The starting design is a 64-residue helical minibinder, set against the arsenic resistance N-acetyltransferase ArsN2 from Niveibacterium.

Target: MNTLSIRRANAQDWPAVAALLARNKLPRDGAEAHIDDFFVATLDGGIIGIAGTEMRGSVALLRSVSIDAAHQNGGLGSRLVRHVLADAAARGVQDIYLLTTGAADYFPRLGFAVARREDVPTALLASAEFQGACPCSAKLMHRRLGNAQAKPRIADAVNT

Starting binder: SDNDRDLRDLAQFIVEALLANPNPAALFYGLSEWRELSPEDQEKVAAIVRELIAEHRRRQREQQ

Predicted starting complex, target first:
């Protein structure tokens, strides 16, 4: 029987999370300290997906969005990210950012838009991702949360 | 289409929030996305949600 579920991560998940990140060549630096703000997707108890944030007051960094290669069809990544966004919004995050070297079409469909690297909030510069874990060529993307009822889907040419 | 896939993804998120996630923030967030859709897309999502809930109930009966 294949039971898929999404739940908040905890410290005991870290070894499996770290292994998934390593397989997908994503940085692990700094992520463990924020594991309680991560969500995992499990299939029959095994972790097949992860997404989380580093929350820093009213801003947050979305990071570590990763789905096991065998399960990337079916929208699991967008559902994991939605759980992260819902949690962040409920906890007062107004603006959420991410760094990416790929996924140019993926994050716009979730309401993120390209932002200039110089516009990154100072609070996020403490993240390992900005201190070397992500390449300087990584693109900064941003989404305003504001409230749980915001519809930050890109209203320009991408969504319609 | 990409829109139809997006609507199914939202529907699946809403159903997960209803059935497996005790955190009301997830459901409120999903409903807020739904409220911003066109009336046509709102109906499509509602239909998918009903389909997914019916499937869930069938699976529950099969596991009992």
């Amino acid at each position: 029987m294949n039971t898929l579920s999404i739940r908040r991560a905890n410290a005991q998940d870290w070894p499996a999370v770290a292994a998934l990140l390593a397989r997908n060549k994503l940085p692990r630096d700094g992520a463990e300290a924020h594991i309680d703000d991560f969500f995992v997707a499990t299939l029959d108890g095994g972790i097949i997906g992860i997404a989380g944030t580093e929350m820093r007051g009213s801003v947050a960094l979305l990071r570590s969005v990763s789905i096991d290669a065998a399960h990337q069809n079916g929208g699991l990544g967008s559902r994991l990210v939605r759980h992260v966004l819902a949690d962040a919004a409920a906890r007062g995050v107004q603006d959420i950012y991410l760094l990416t070297t790929g996924a140019a079409d993926y994050f716009p469909r979730l309401g993120f838009a390209v932002a200039r690297r110089e516009d990154v909030p100072t609070a996020l510069l403490a993240s390992a991702e900005f201190q070397g874990a992500c390449p300087c060529s990584a693109k900064l993307m941003h989404r305003r949360l504001g409230n749980a009822q915001a519809k930050p889907r890109i209203a320009d040419a991408v969504n319609t | 289409s990409d829109n139809d896939r997006d609507l199914r993804d939202l529907a699946q998120f809403i159903v997960e929030a209803l059935l497996a996630n005790p955190n009301p923030a997830a459901l409120f967030y999903g409903l807020s996305e739904w409220r911003e859709l066109s009336p046509e897309d709102q109906e499509k999502v509602a239909a998918i949600v009903r389909e997914l809930i019916a499937e869930h109930r069938r699976r529950q009966r099969e596991q009992q």

The binder's first two helices lie across the target helix that carries Arg79, Arg82, His83 and Ala86. The binder's Leu10, Phe13, Ala25 and Tyr29 cover this surface, while its Asp6, Glu16 and Glu33 form salt bridges with the target's Arg109, Arg79 and Arg82, respectively. All structures and binding effects here are computed, not measured.

Each variant is compared with the parent sequence, the best design so far. Mutations are always in the binder, and the residues they touch belong to the target.

Is predicted binding worse or better with Asp6 to Glu, Asp9 to Glu and Glu33 to Asp? The original residues pair with Arg109, hydrogen-bond to Ser78 and pair with Arg82, respectively.

Result: Far worse. The model finds no reliable placement for the binder. Every charge is preserved, so side-chain reach may matter in this setting.

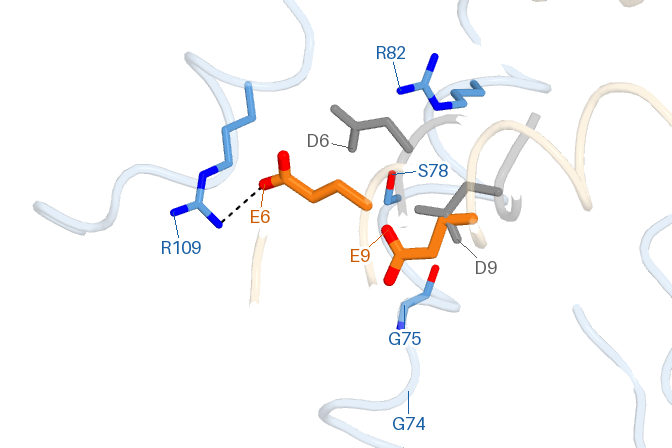
Asp6 to Glu and Asp9 to Glu near the target's Ser78, Arg82 and Arg109, with old side chains gray, new ones orange and target residues blue. Each close-up shows one of several predicted models, with close polar atoms joined by dashes; a bond that most other predictions lack is treated as absent in the text.

Are Phe13 to Tyr and Glu16 to Tyr harmful or helpful? Phe13 rests against Arg79, Arg82 and His83, and Glu16 pairs with Arg79.

Result: Very harmful, the prediction suggests, and the binding position becomes uncertain. Losing a salt bridge or burying a hydroxyl could be responsible.

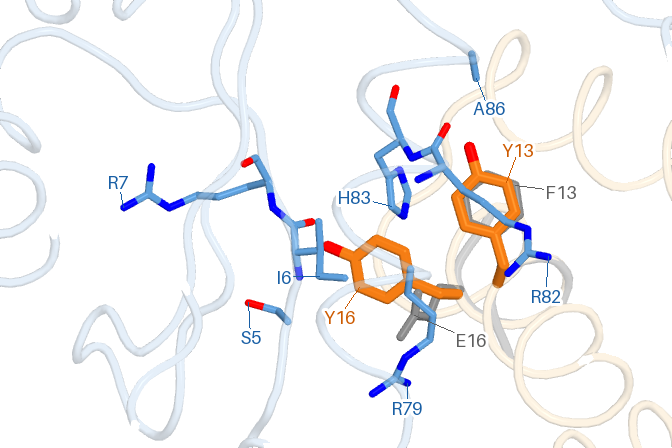
Phe13 to Tyr and Glu16 to Tyr, overlaid on the parent pose, near the target's Arg79, Arg82 and His83.

Hypothetically, would Asp9 to Glu and Glu36 to Gln make this binder worse or better? Asp9 hydrogen-bonds to Ser78, while Glu36 has no lasting partner.

Result: Worse, as modelled. The binder shifts, with Glu9 keeping Ser78 and reaching Gly75 and Arg109, and Gln36 touching Lys151. These added contacts do not explain the decline.

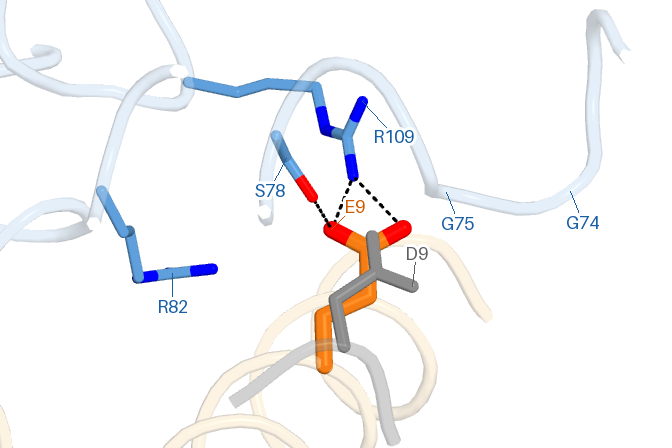
Asp9 to Glu near the target's Gly75, Ser78 and Arg109.

What is your verdict on Gln12 to Val and Tyr29 to Ile: help, hindrance or neither? Gln12 leans on Arg79. Tyr29 touches Arg82, Leu85, Ala86 and Ala148 and hydrogen-bonds to Arg143.

Result: A predicted hindrance. Ile29 settles against Leu85, Ala86 and Ala89, but Val12 leaves the target. The binder moves and loses its Asp9 hydrogen bond and Glu16 salt bridge, which may outweigh the new packing.

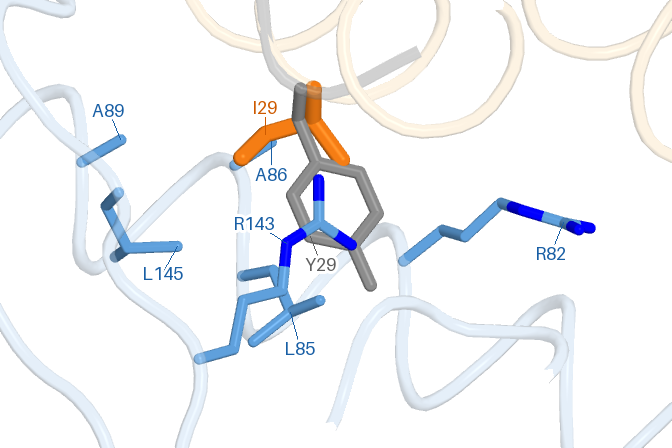
Tyr29 to Ile, with the old binder overlaid on the new pose, near the target's Leu85, Ala86 and Arg143.

How should a variant with Asp2 to Glu and Arg5 to Lys rank against the parent sequence? Asp2 grazes Arg109, and Arg5 sits near that same positive charge.

Result: About level, by prediction. Glu2 gains a salt bridge with Arg109, and Lys5 has no stable contact. An exposed pair at the helix tip may be worth little.

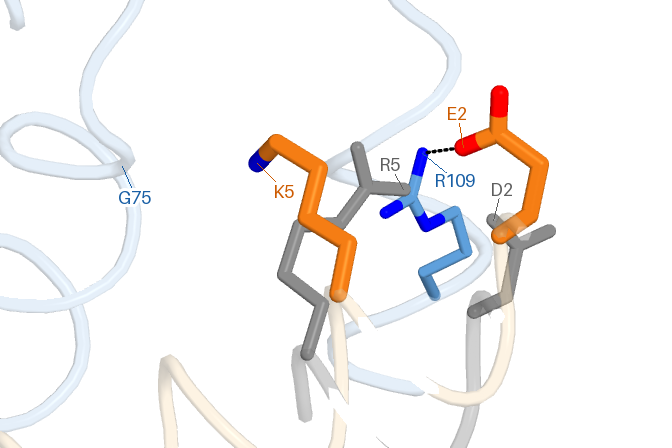
Asp2 to Glu and Arg5 to Lys near the target's Gly75 and Arg109.

If the parent sequence acquires Tyr29 to Ile, Glu33 to Leu and Glu36 to Gln, which way does binding move? Tyr29 and Glu33 both lie against Arg82, and Glu36 is free.

Result: Sharply downward, the model expects, with no dependable pose. Leucine cannot replace the salt bridge to Arg82, a plausible cause.

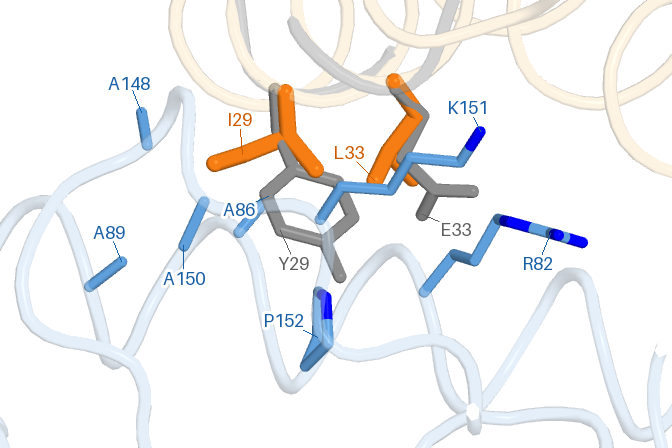
Tyr29 to Ile and Glu33 to Leu, overlaid on the parent pose, near the target's Arg82 and Ala86.

Is binding worse or better with Leu10 to Glu, Glu16 to Leu and Ala25 to Ser? These positions meet Arg82, Arg79 and Ala86, respectively.

Result: Far worse in the prediction, which cannot place the binder confidently. Two nonpolar contacts turn polar and a salt-bridging acid disappears, and any of these could hurt.

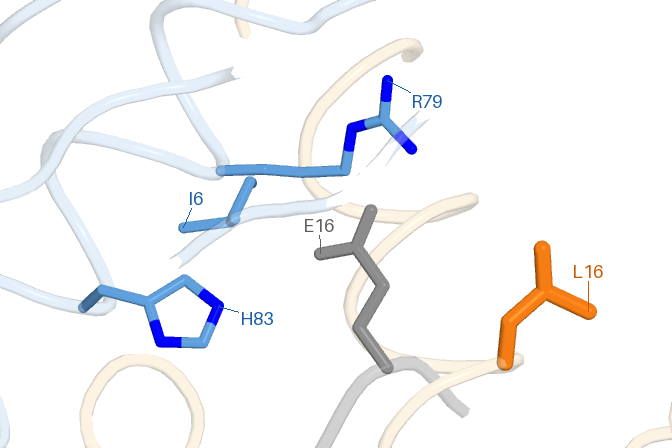
Glu16 to Leu, overlaid on the parent pose, near the target's Arg79 and His83.

Are Trp34 to Phe and Glu36 to Gln harmful or helpful? Neither original residue touches the target consistently.

Result: Harmful, by computation. The replacements also stay clear, yet the binder's Asp9 loses Ser78. The effect may be indirect, through the binder's fold or charge.

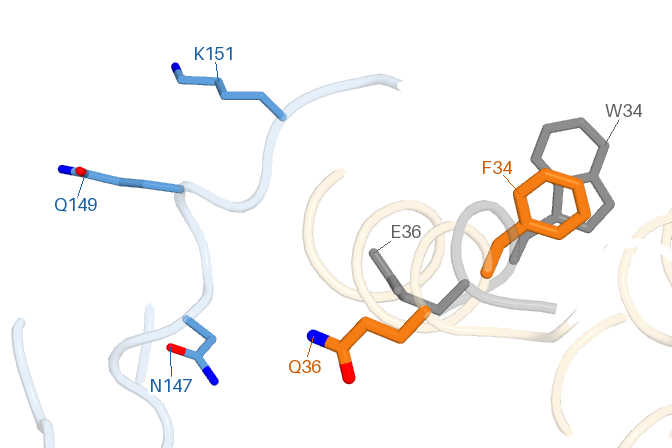
Trp34 to Phe and Glu36 to Gln, shown with the target's Asn147, Gln149 and Lys151.

Would Arg5 to Asn and Asp6 to Glu make this binder worse or better? Arg5 is close to Arg109, and Asp6 pairs with it.

Result: Worse, as modelled. Asn5 finds no partner, while Glu6 keeps the salt bridge. The binder shifts and its Asp9 lets go of Ser78, perhaps offsetting any relief from charge repulsion.

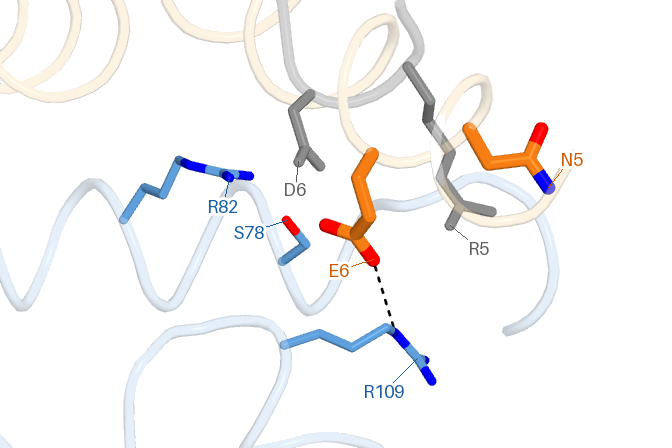
Arg5 to Asn and Asp6 to Glu near the target's Ser78, Arg82 and Arg109.

What is your verdict on Ala26 to Met, Tyr29 to Ile and Glu33 to Asp? Ala26 only brushes His83 and Ala86, Tyr29 spans from Arg82 to Arg143, and Glu33 pairs with Arg82.

Result: A predicted help, and this becomes the parent sequence. In a shifted pose, Met26 lies against His83 and Ala86, Ile29 covers Arg82, Leu85 and Ala86, and Asp33 bridges both Arg82 and Arg143. Ile29 and Asp33 each appeared in poorer variants, so the gain may come from methionine filling a gap or from the three fitting together.

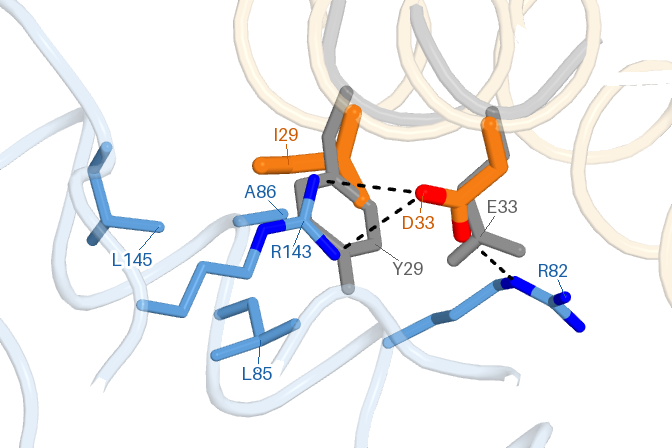
Tyr29 to Ile and Glu33 to Asp, with the old binder overlaid on the new pose, near the target's Arg82, Leu85 and Arg143.

How should a variant with Met26 to Ala, Phe28 to Ala and Trp34 to Met rank? Met26 covers His83 and Ala86, Phe28 meets Ala89 and Leu145, and Trp34 now touches Ala157.

Result: Far below the parent sequence in predicted binding. Ala26 scarcely reaches Ala86, and the other two positions lose contact. Stripping so much nonpolar surface probably loosens the second helix's fit.

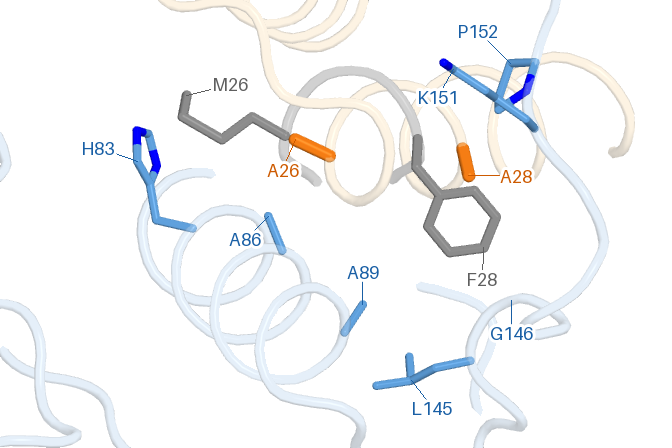
Met26 to Ala and Phe28 to Ala near the target's His83, Ala86 and Leu145.

If the parent sequence acquires Asp6 to Glu and Asp9 to Glu, which way does binding move? Asp6 pairs with Arg109, and Asp9 now rests on Gly75.

Result: Upward, the model expects, and both are carried forward. Glu6 hydrogen-bonds to Ser78, and Glu9 adds a salt bridge with Arg79. This sequence differs from the very first variant only by Met26 and Ile29, so the longer acids seem to pay off once the second helix is reseated.

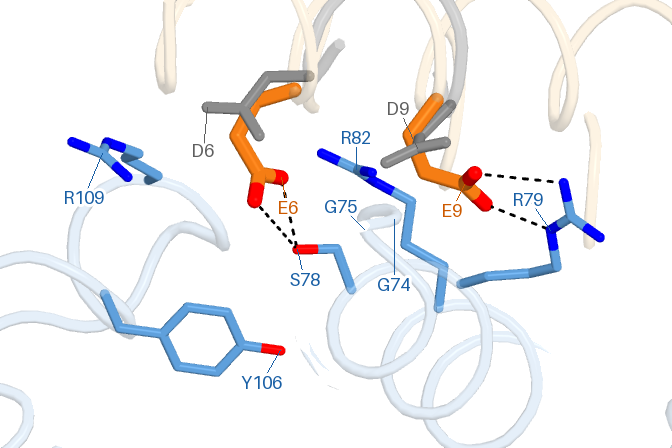
Asp6 to Glu and Asp9 to Glu near the target's Ser78, Arg79 and Arg109.

Is binding worse or better with Arg5 to Gln and Phe28 to Arg? Arg5 now lies along Asn73 and Gly74, hydrogen-bonding to the Asn73 backbone. Phe28 touches Leu145, Asn147 and Ala148.

Result: Neither; the prediction is about unchanged. Gln5 keeps Gly74, and Arg28 only skims Ala89 and Leu145. The hydrogen bond and the aromatic ring both look dispensable.

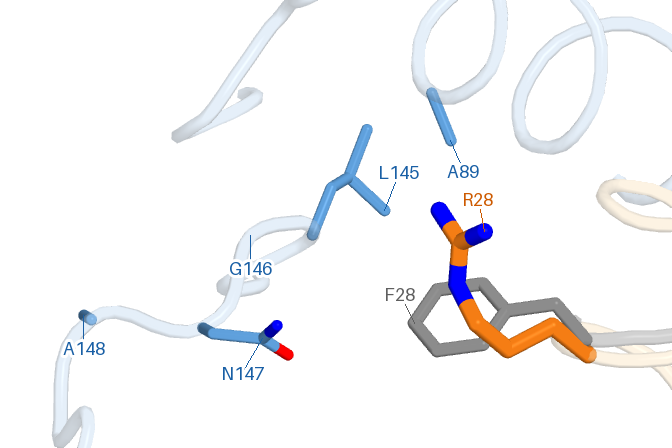
Phe28 to Arg near the target's Ala89, Leu145 and Asn147.

Are Arg5 to Lys, Glu9 to Arg and Glu16 to Gly harmful or helpful? Arg5 meets Asn73 and Gly74, Glu9 pairs with Arg79, and Glu16 grazes His83.

Result: Very harmful, by prediction, with no settled pose. Arg9 would face a like charge at Arg79, and glycine tends to weaken a helix.

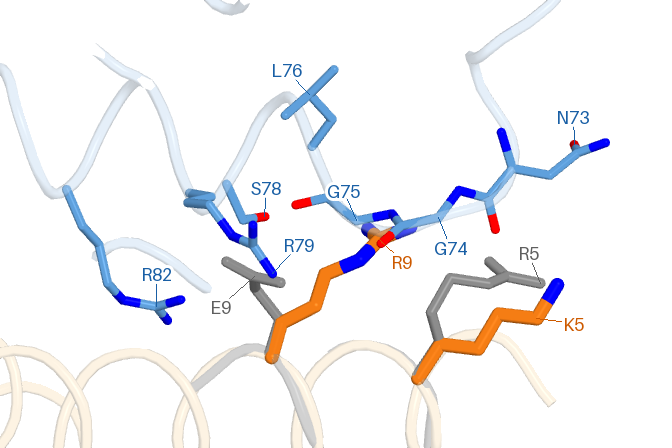
Arg5 to Lys and Glu9 to Arg, overlaid on the parent pose, near the target's Asn73, Gly75 and Arg79.

Would Arg5 to Ile and Phe28 to Glu make this binder worse or better? Arg5 lies by Asn73 and Gly74, and Phe28 against the loop from Leu145 to Ala148.

Result: Better, as modelled, giving a new parent sequence. Ile5 sits on Gly74, Glu28 lightly touches Asn147 and Ala148, and the binder's Glu6 gains contact with Arg109. A more negative binder may suit this arginine-rich surface, though neither mutation is tested alone.

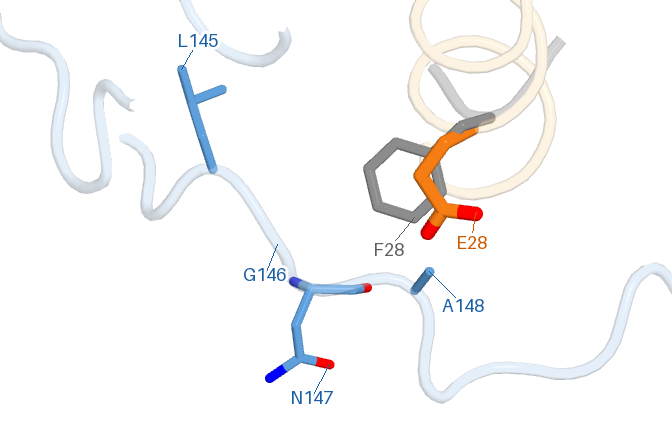
Phe28 to Glu near the target's Leu145, Asn147 and Ala148.

What is your verdict on Asp33 to Tyr and Ala46 to Val? Asp33 bridges Arg82 and Arg143, while Ala46, in the third helix, has no regular partner.

Result: A large predicted hindrance, leaving the pose in doubt. As with leucine earlier, removing the acid at position 33 is the likely cost, although Val46 could also disturb the fold.

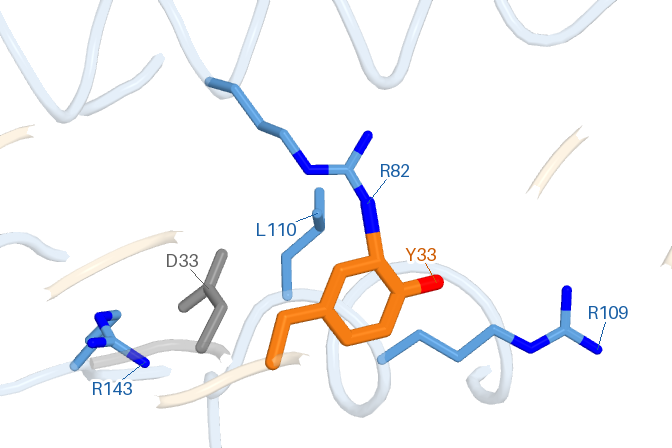
Asp33 to Tyr near the target's Arg82 and Arg143.

How should a variant with Ile5 to Pro and Ala25 to Val rank? Ile5 rests on Gly74, and Ala25 on Ala86 and Ala90.

Result: Far below the parent sequence, by computation. Pro5 hardly reaches Asn73 and Gly74, while Val25 adds Ala89. Proline may distort the first helix, or valine may hold the second too far off the target.

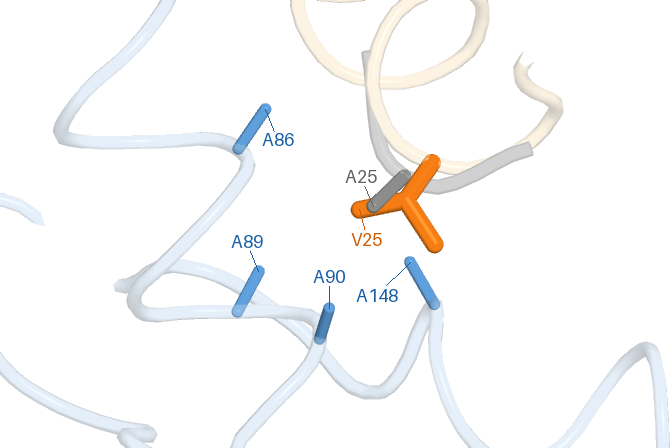
Ala25 to Val near the target's Ala86, Ala89 and Ala90.

The best design carries Arg5 to Ile, Asp6 to Glu, Asp9 to Glu, Ala26 to Met, Phe28 to Glu, Tyr29 to Ile and Glu33 to Asp. It is predicted to bind far better than the start, and its interface is modelled with confidence.

Final binder: SDNDIELRELAQFIVEALLANPNPAMLEIGLSDWRELSPEDQEKVAAIVRELIAEHRRRQREQQ

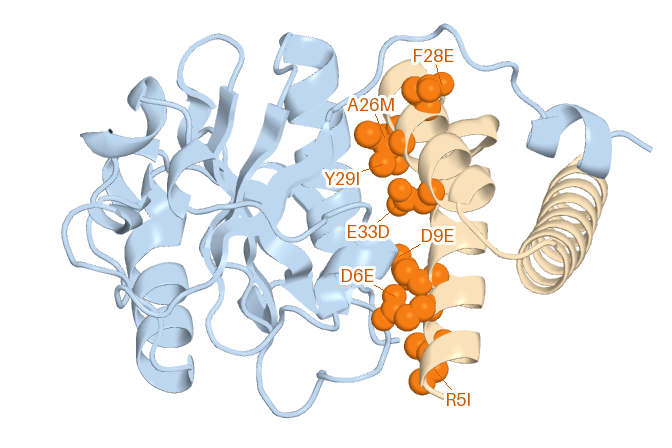
The final complex, with the target pale blue, the binder pale orange and the mutated side chains as orange spheres.

So what does this target want? The predictions favor a nonpolar center ringed by acids. The binder's Leu10 and Phe13 cover the target's Arg82, and Met26 and Ile29 cover the stretch through His83, Leu85 and Ala86, with a small Ala25 against Ala86 and Ala90. Around them, Glu6 meets the target's Ser78 and Arg109, Glu9 and Glu16 face Arg79, and Asp33 bridges Arg82 and Arg143. At the edges, binder positions 5 and 28 are more tolerant, faring best with isoleucine and glutamate together.

The predictions disfavor variants that remove the acids at binder positions 9, 16 or 33, make the center more polar, strip bulk from the second helix, or put proline or glycine into the first. These lessons come from combined mutations, and the same side chain can fare differently once its neighbors change.